Designing a minibinder for ribose 5-phosphate isomerase B

This site on an alphaproteobacterial ribose 5-phosphate isomerase B poses a mixed chemical problem. Glutamates lie among aromatic, aliphatic and polar side chains, spread mostly over helices and loops, and a binder has to compensate for the water it displaces from each charged or polar group it covers.

Target sequence: MSIFIASDHAGFELKEYLQTQFNLLNLGTHNEESCDYPVFAKKLAIRLKNDDKGILICGTGIGMSIAANRFKNIRAALCFNEEMAKLARQHNDANILVLGARIISPETAKTCVEKFLSTDFEGGRHQRRLELIDI

Starting minibinder, 76 residues: SELEELQEAFRETVARLQDTLRRLAETQAAIRSGAAGAHTGAEMAELYEKEGRRQRVAVYKRIYLANLKKNIAALQ

Predicted complex (target, then binder):
């Protein structure tokens, strides 16, 4: 299992910080120069395998969430706190955590990542609902 | 493989740290020019913010490189 991380320029510093806190594979961006978030959402989404997880960061997280969810087998969850990150795993089997660097603090982002990576999918009725989404 | 992915991440991060340090040096040179009166107050504020960010990012990249080195060693 690998954990990938990517961001646009707005998420760049937060991404670099999170890399000091977790064993993450950085897929870019690699500096603070303005760039297009969909490029990085795609790079991460196509790299994700079976049990892999991803973290995507932009200014609000909204664009990353939209872009990532266009890819088959991706369940990207925009989260603002640890409870959302937990439930995204437990109920939605999210495989990508999306964060807004201008919205949450680095401490909240770290807590979201901790909870996301440590929480298992519950299955059961939630699996049935995911099957309705995956058409 | 996991080893090959970590080795590639290490090589890329070395290159990106070198680029961060180059950009930091450029920012510091621009700050020195502004101290001689070349820039407005708003321009100086942007330069100091950029300097701080690049200093922090360089520290983060060094920590990440140390972590990668440890993880690579663990696989060999």
């Amino acid at each position: 299992m690998s954990i990938f991380i990517a961001s646009d320029h707005a998420g760049f510093e937060l991404k670099e910080y999170l890399q000091t806190q977790f064993n993450l594979l950085n897929l870019g961006t690699h500096n603070e120069e303005s760039c297009d978030y969909p490029v990085f959402a795609k790079k991460l989404a196509i790299r994700l395998k079976n049990d892999d997880k991803g973290i995507l960061i932009c200014g609000t997280g909204i664009g990353m969430s939209i872009a990532a969810n266009r890819f088959k087998n991706i369940r990207a969850a925009l989260c603002f706190n640890e409870e959302m990150a937990k439930l995204a795993r437990q109920h939605n089997d999210a495989n990508i955590l999306v964060l807004g660097a201008r919205i949450i603090s680095p401490e909240t982002a770290k807590t979201c990542v901790e909870k996301f990576l440590s929480t298992d999918f519950e299955g059961g009725r939630h699996q049935r609902r995911l099957e309705l989404i995956d058409i | 493989s996991e080893l090959e992915e970590l080795q590639e991440a290490f090589r890329e991060t070395v290159a990106r740290l070198q680029d961060t340090l180059r950009r930091l040096a450029e920012t510091q040179a621009a700050i020195r020019s502004g101290a001689a009166g070349a820039h407005t107050g708003a321009e100086m504020a942007e330069l100091y913010e950029k300097e701080g960010r690049r200093q922090r990012v360089a520290v983060y990249k060094r920590i990440y490189l140390a972590n990668l080195k440890k993880n690579i060693a663990a696989l060999q």

Every structure here is computed, and every verdict on binding is predicted from a modeled interface rather than measured. Each binder mutant is made from the incumbent, the best design so far, and compared with it.

Arg56, in the binder's second helix, forms a salt bridge with target Glu13. Does R56I make the binder stick better?

Prediction: No, it makes modeled binding far worse. The mutant cannot be placed reliably on the target, so its contacts are unknown. Isoleucine has neither the charge nor the reach of arginine, which suggests that the pairing with Glu13 helps hold the binder in position. Arg56 stays.

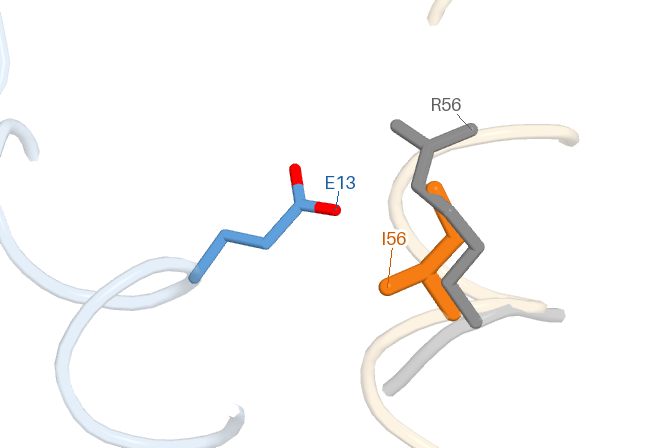
R56I is shown near target Glu13, with the mutant laid onto the earlier design's pose, the old side chain gray, the new one orange and the target blue. Each close-up shows one of several predicted models, with close polar atoms joined by dashes; the description keeps to bonds found in a majority of the models.

Binder Tyr60, in the second helix, rests against target Glu16, Tyr17 and Thr20. Claim: Y60G is a better binder than the incumbent. Agree or disagree?

Prediction: Disagree; it is expected to bind far worse, and no dependable bound arrangement emerges. Glycine removes a broad ring from the target's helical surface and may also loosen the binder's own helix. Tyr60 is retained.

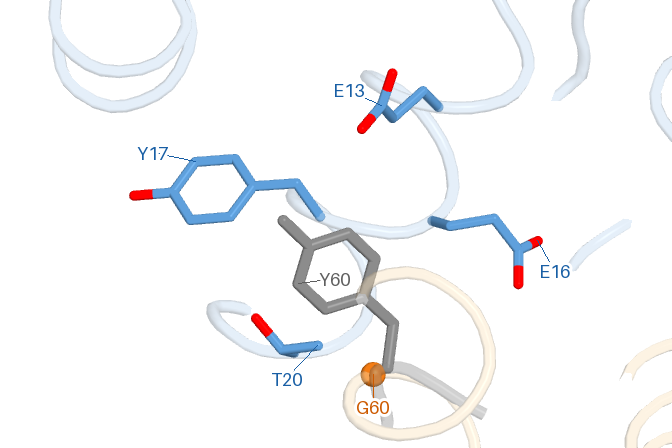
Y60G is shown with target Glu13, Glu16, Tyr17 and Thr20.

Glu49, in the binder's second helix, has no lasting contact with the target. Which word fits the binding of E49R: stronger or weaker?

Prediction: Stronger, in the model. Arg49 makes no lasting contact either, so direct contacts do not explain the gain. One possibility is that exchanging a negative charge for a positive one suits this glutamate-rich site at a distance. E49R is carried forward.

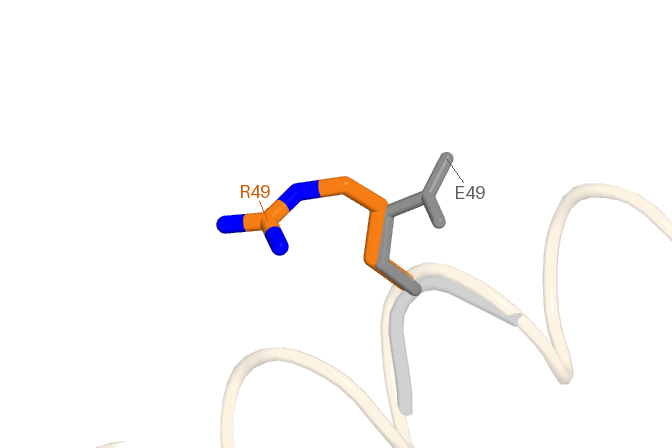
E49R is shown with no target residue close enough to draw.

Binder Lys61, in the second helix, makes a salt bridge to target Glu16. Is K61A worse at binding than the incumbent?

Prediction: Yes, computed binding is worse. Ala61 loses touch with the target, and binder Val57 comes away from Glu16. Binder Glu12 now packs against target His30, and binder Arg16 against target Phe12 and Glu16, but this apparently cannot replace a polar partner for the carboxylate. Lys61 stays.

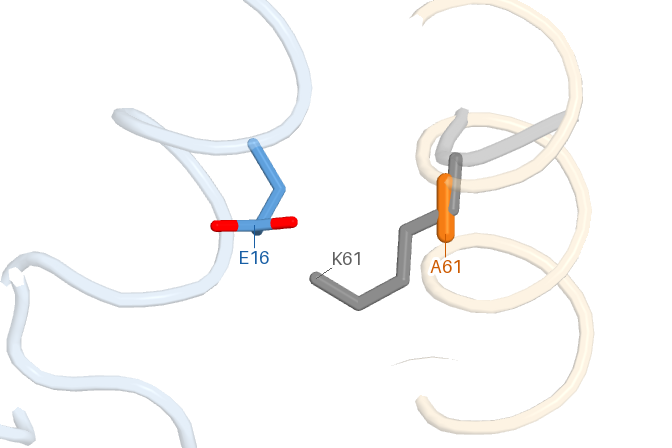
K61A is shown with target Glu16.

In the first helix, binder Glu12 hydrogen-bonds to target His30. What does E12Q do to target engagement?

Prediction: Probably no change in modeled engagement. Gln12 holds no steady contact. Binder Arg16 gains a hydrogen bond to His30, and binder Asn67 one to the backbone of target Thr20. Meanwhile, binder Val57 leaves target Glu16, and binder Tyr64 loses its bond to the backbone of target Leu24. These shifts may cancel out, and the incumbent stands.

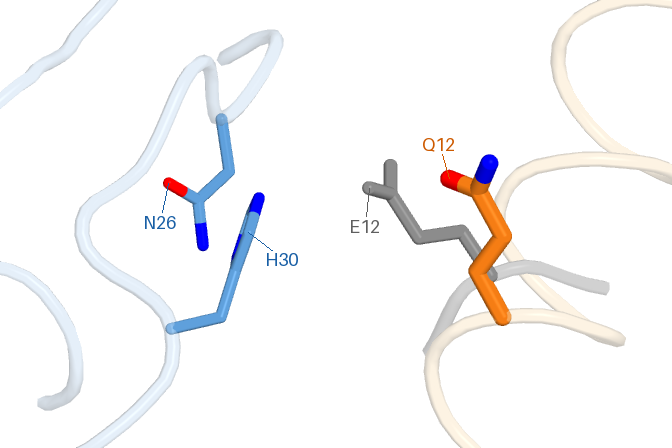
E12Q is shown with target Asn26 and His30.

Arg23, in the binder's first helix, pairs its charge with Glu33 in a target loop. Does R23H give better affinity than the incumbent has?

Prediction: No, poorer predicted affinity. His23 finds no regular partner, and the hydrogen bond from binder Asn71 to target Asn23 also disappears. Histidine is shorter and mostly uncharged at neutral pH, which likely explains why it cannot sustain the salt bridge. The mutation is dropped.

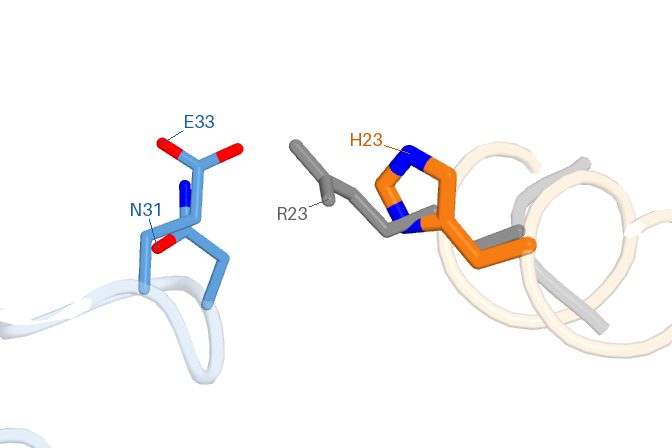
R23H is shown with target Asn31 and Glu33.

Binder Ile63, in the second helix, lies against target Thr20. Does I63T help the binder stick to the target?

Prediction: No, it makes predicted binding worse. Thr63 still meets Thr20, binder Asn67 gains a hydrogen bond to that residue's backbone, and binder Val57 loses its packing against target Glu16. The contacts offer no clear explanation, though a polar side chain with a modest liking for helices may be unwelcome here. Ile63 remains.

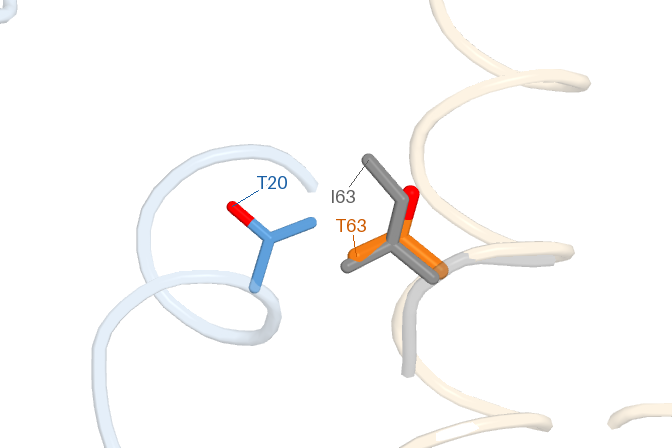
I63T is shown with target Thr20.

The incumbent's Lys61 forms its salt bridge with target Glu16. Claim: K61N is the better binder. Agree or disagree?

Prediction: Disagree; computed binding is about equal. Asn61 hydrogen-bonds to Glu16, while binder Arg16 packs against that glutamate, forms a salt bridge with it and hydrogen-bonds to target Gln19. Binder Val57 loses its packing with Glu16, and binder Asn71 its bond to target Asn23. Unlike K61A, this mutant keeps polar partners on Glu16, which may be why it holds level. The incumbent is unchanged.

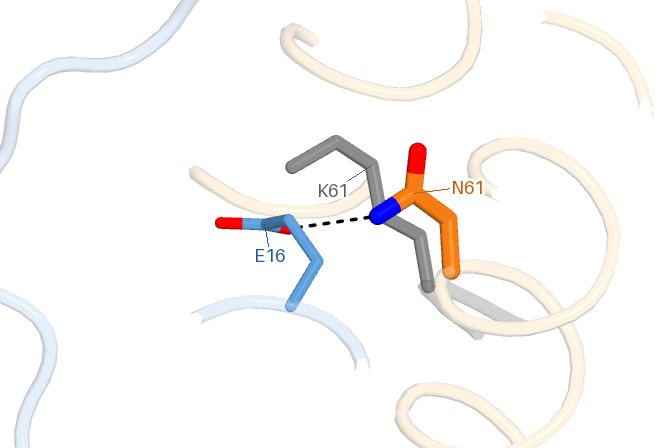
K61N is shown with target Glu16.

Gly41, in the binder's second helix, does not regularly touch the target. Pick the word for the binding of G41P: stronger or weaker?

Prediction: Neither; it is expected to be about equal. Pro41 also stays out of the interface. Proline often disrupts helices, but this position appears to tolerate it, perhaps because it comes early in the helix. Gly41 is kept.

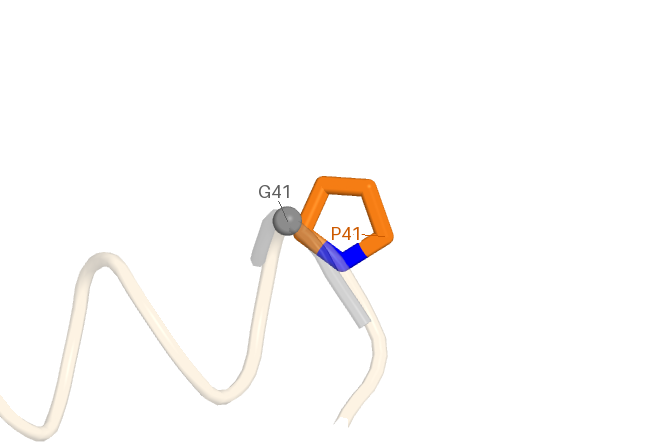
G41P is shown with no target residue near enough to include.

Binder Arg53, in the second helix, forms an ion pair with Glu32 in a target loop. Is R53Y worse at binding than the incumbent?

Prediction: Yes, far worse in the model. Tyr53 lies against target Phe12, Glu13 and Glu32, but the salt bridge is gone. A neutral ring beside two carboxylates probably shields them from water without balancing their charge, so touching more residues need not help. Arg53 stays.

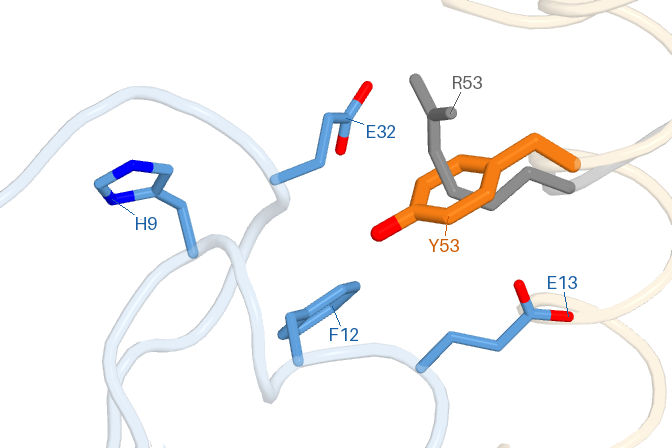
R53Y is shown with target His9, Phe12, Glu13 and Glu32.

Binder Arg23 reaches from the first helix to make a salt bridge with target Glu33. What is the consequence of R23L for target engagement?

Prediction: Probably weaker engagement, as modeled. Leu23 makes no persistent contact. Leucine suits a helix well, so this result, together with R23H, points to the missing long, positive side chain as the likely cause. Arg23 is retained.

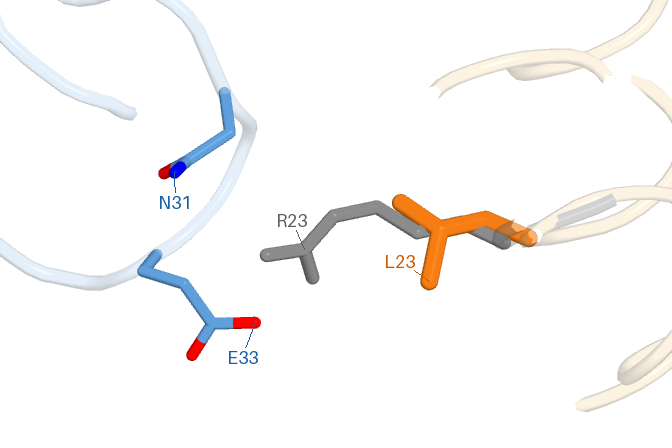
R23L is shown with target Asn31 and Glu33.

Glu2, at the start of the binder's first helix, has no steady partner on the target. Does E2Y give better affinity than the incumbent has?

Prediction: Yes, better predicted affinity. Tyr2 only grazes target Ser2, Asn23 and Leu25, too lightly to establish the reason. The ring may cover a little surface at the edge of the site, and shedding a negative charge may also help. E2Y joins E49R in the incumbent.

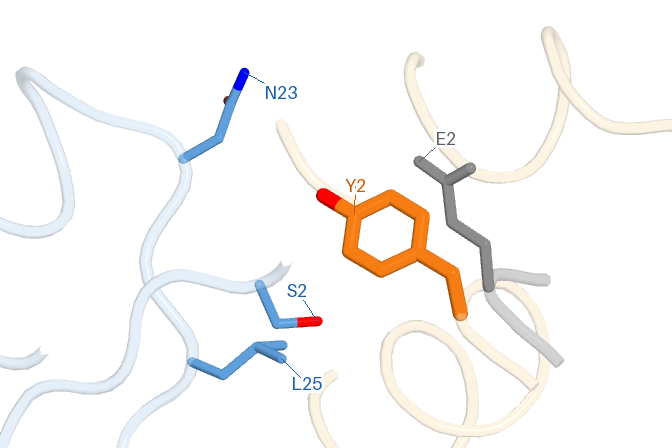
E2Y is shown with target Ser2, Asn23 and Leu25.

Binder Val57, in the second helix, nestles against target Phe12 and Glu16. Does V57R make the binder stick better?

Prediction: No, computed binding becomes far worse. Arg57 packs against target Phe12 and Glu32 and forms salt bridges with target Glu13 and Glu32, while binder Arg56 gains packing against Glu13. However, binder Arg23 and Arg53 lose their bridges to target Glu33 and Glu32, respectively, and binder Arg54 stops packing against Glu32. The added arginine seems to disrupt an existing charge network by competing for its partners. Val57 stays.

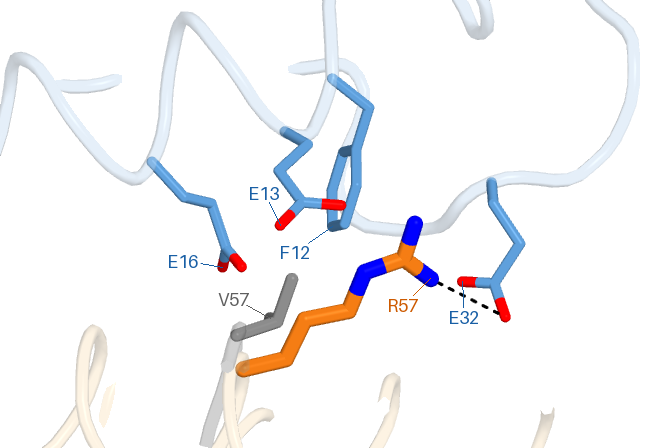
V57R is shown with target Phe12, Glu13, Glu16 and Glu32.

Late in the second helix, binder Asn71 hydrogen-bonds to target Asn23. Claim: N71V binds better than the incumbent. Agree or disagree?

Prediction: Disagree; the two are about equal in the model. Val71 merely brushes Asn23, while binder Asn67 gains a hydrogen bond to the backbone of target Thr20. The original bond may be worth little, or the new one may offset its loss. Asn71 remains.

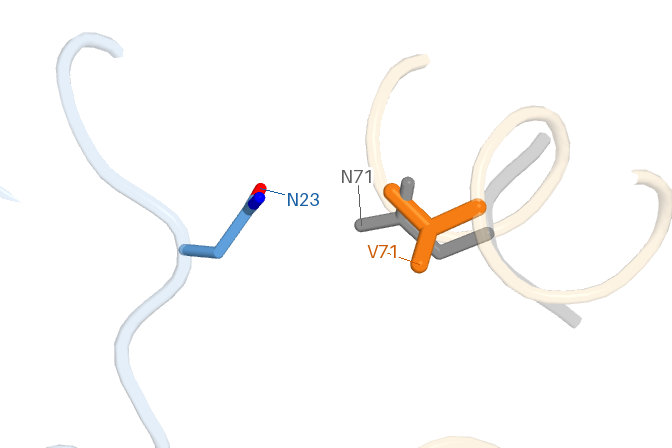
N71V is shown with target Asn23.

Arg16, in the binder's first helix, leans on target His30. Is binding stronger or weaker with R16G?

Prediction: Stronger, as computed. Gly16 hardly reaches His30, but contacts shift along the first helix. Binder Tyr2 and Leu6 now pack against target Leu25, and binder Glu5 against target Arg47. Glu5 gives up its packing with Leu25 and its hydrogen bond to target Ser2, and binder Glu12 loses its hydrogen bond to His30. Removing the bulky arginine may let the helix settle more favorably. R16G is carried forward.

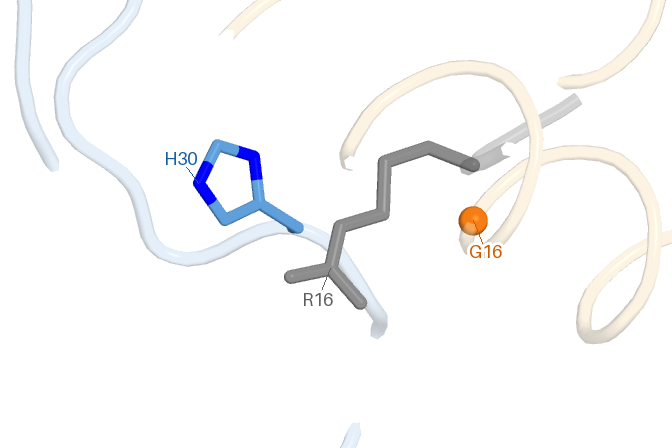
R16G is shown with target His30.

Binder Lys61 now packs against target Glu16, forms a salt bridge with it and hydrogen-bonds to the backbone of target His30. Is K61Y worse at binding than the incumbent?

Prediction: Yes, it is expected to be far worse. Tyr61 rests against target Phe12 and Glu16 and keeps the backbone bond, but offers Glu16 neither a salt bridge nor a hydrogen bond. Covering that carboxylate without satisfying it is plausibly costly, which fits the alanine and asparagine results. Lys61 stays.

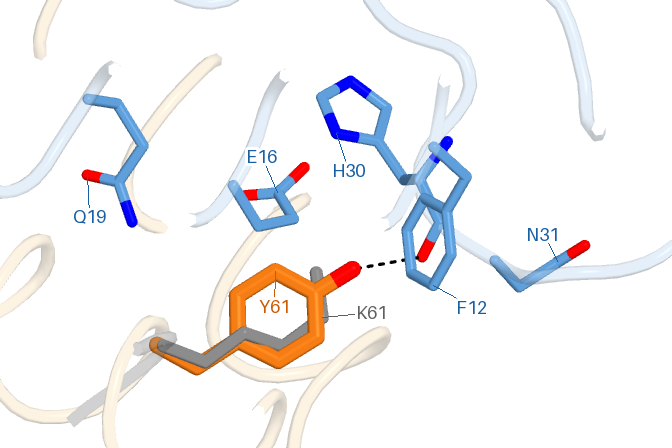
K61Y is shown with target Phe12, Glu16, Gln19, His30 and Asn31.

Binder Ile63 still sits against target Thr20. What does I63A mean for target engagement?

Prediction: Probably no change in computed engagement. Ala63 makes only glancing contact with Thr20, so close packing here seems dispensable. Alanine is nonpolar and favors helices, suggesting that threonine's penalty comes from its polarity or helix preference more than its size. The incumbent stands.

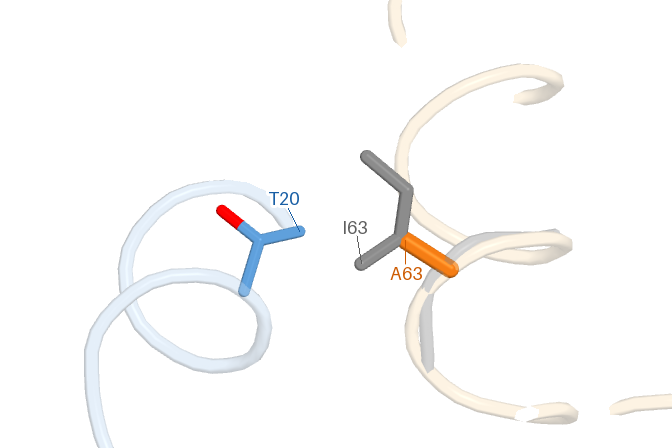
I63A is shown with target Thr20.

The best design overall combines E2Y, R16G and E49R. Its interface is modeled with confidence, and it is predicted to bind far better than the starting design.

Final sequence: SYLEELQEAFRETVAGLQDTLRRLAETQAAIRSGAAGAHTGAEMAELYRKEGRRQRVAVYKRIYLANLKKNIAALQ

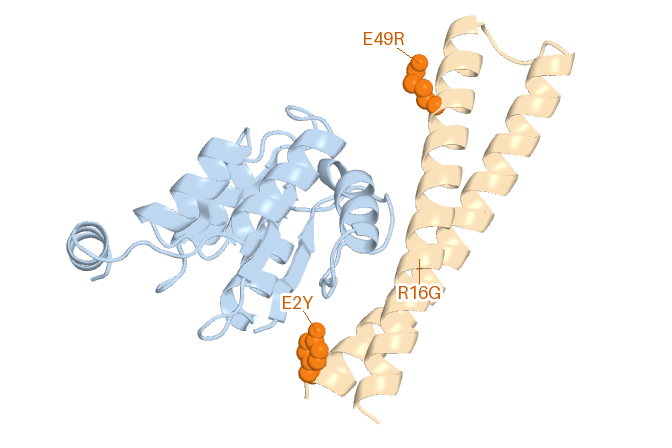
The whole final complex is shown with the target pale blue, the binder pale orange and the side chains that differ from the start as orange spheres.

The predictions favor a binder that meets this target's glutamates with long, positive side chains: Arg23 for target Glu33, Arg53 for target Glu32 and Arg56 for target Glu13. Binder Arg54 also pairs with Glu32, though it is untested. Binder position 61 does best with a polar partner for target Glu16, either lysine or asparagine. Among these charges, the models favor compact Val57 against target Phe12 and aromatic Tyr60 across target Glu16, Tyr17 and Thr20. Binder Tyr64, also untested, adds packing and hydrogen bonds to the target backbone.

Elsewhere on the binder, the predictions favor tyrosine at position 2 near target Leu25, glycine over arginine at 16 and arginine over glutamate at 49. Positions 12, 41 and 71 tolerate the substitutions tried, and 63 accepts alanine better than threonine. The changes predicted to be worth avoiding are neutral replacements for the arginines at 23, 53 and 56, loss of the ring at 60, alanine or tyrosine at 61, and an arginine at 57 that unsettles the surrounding salt bridges.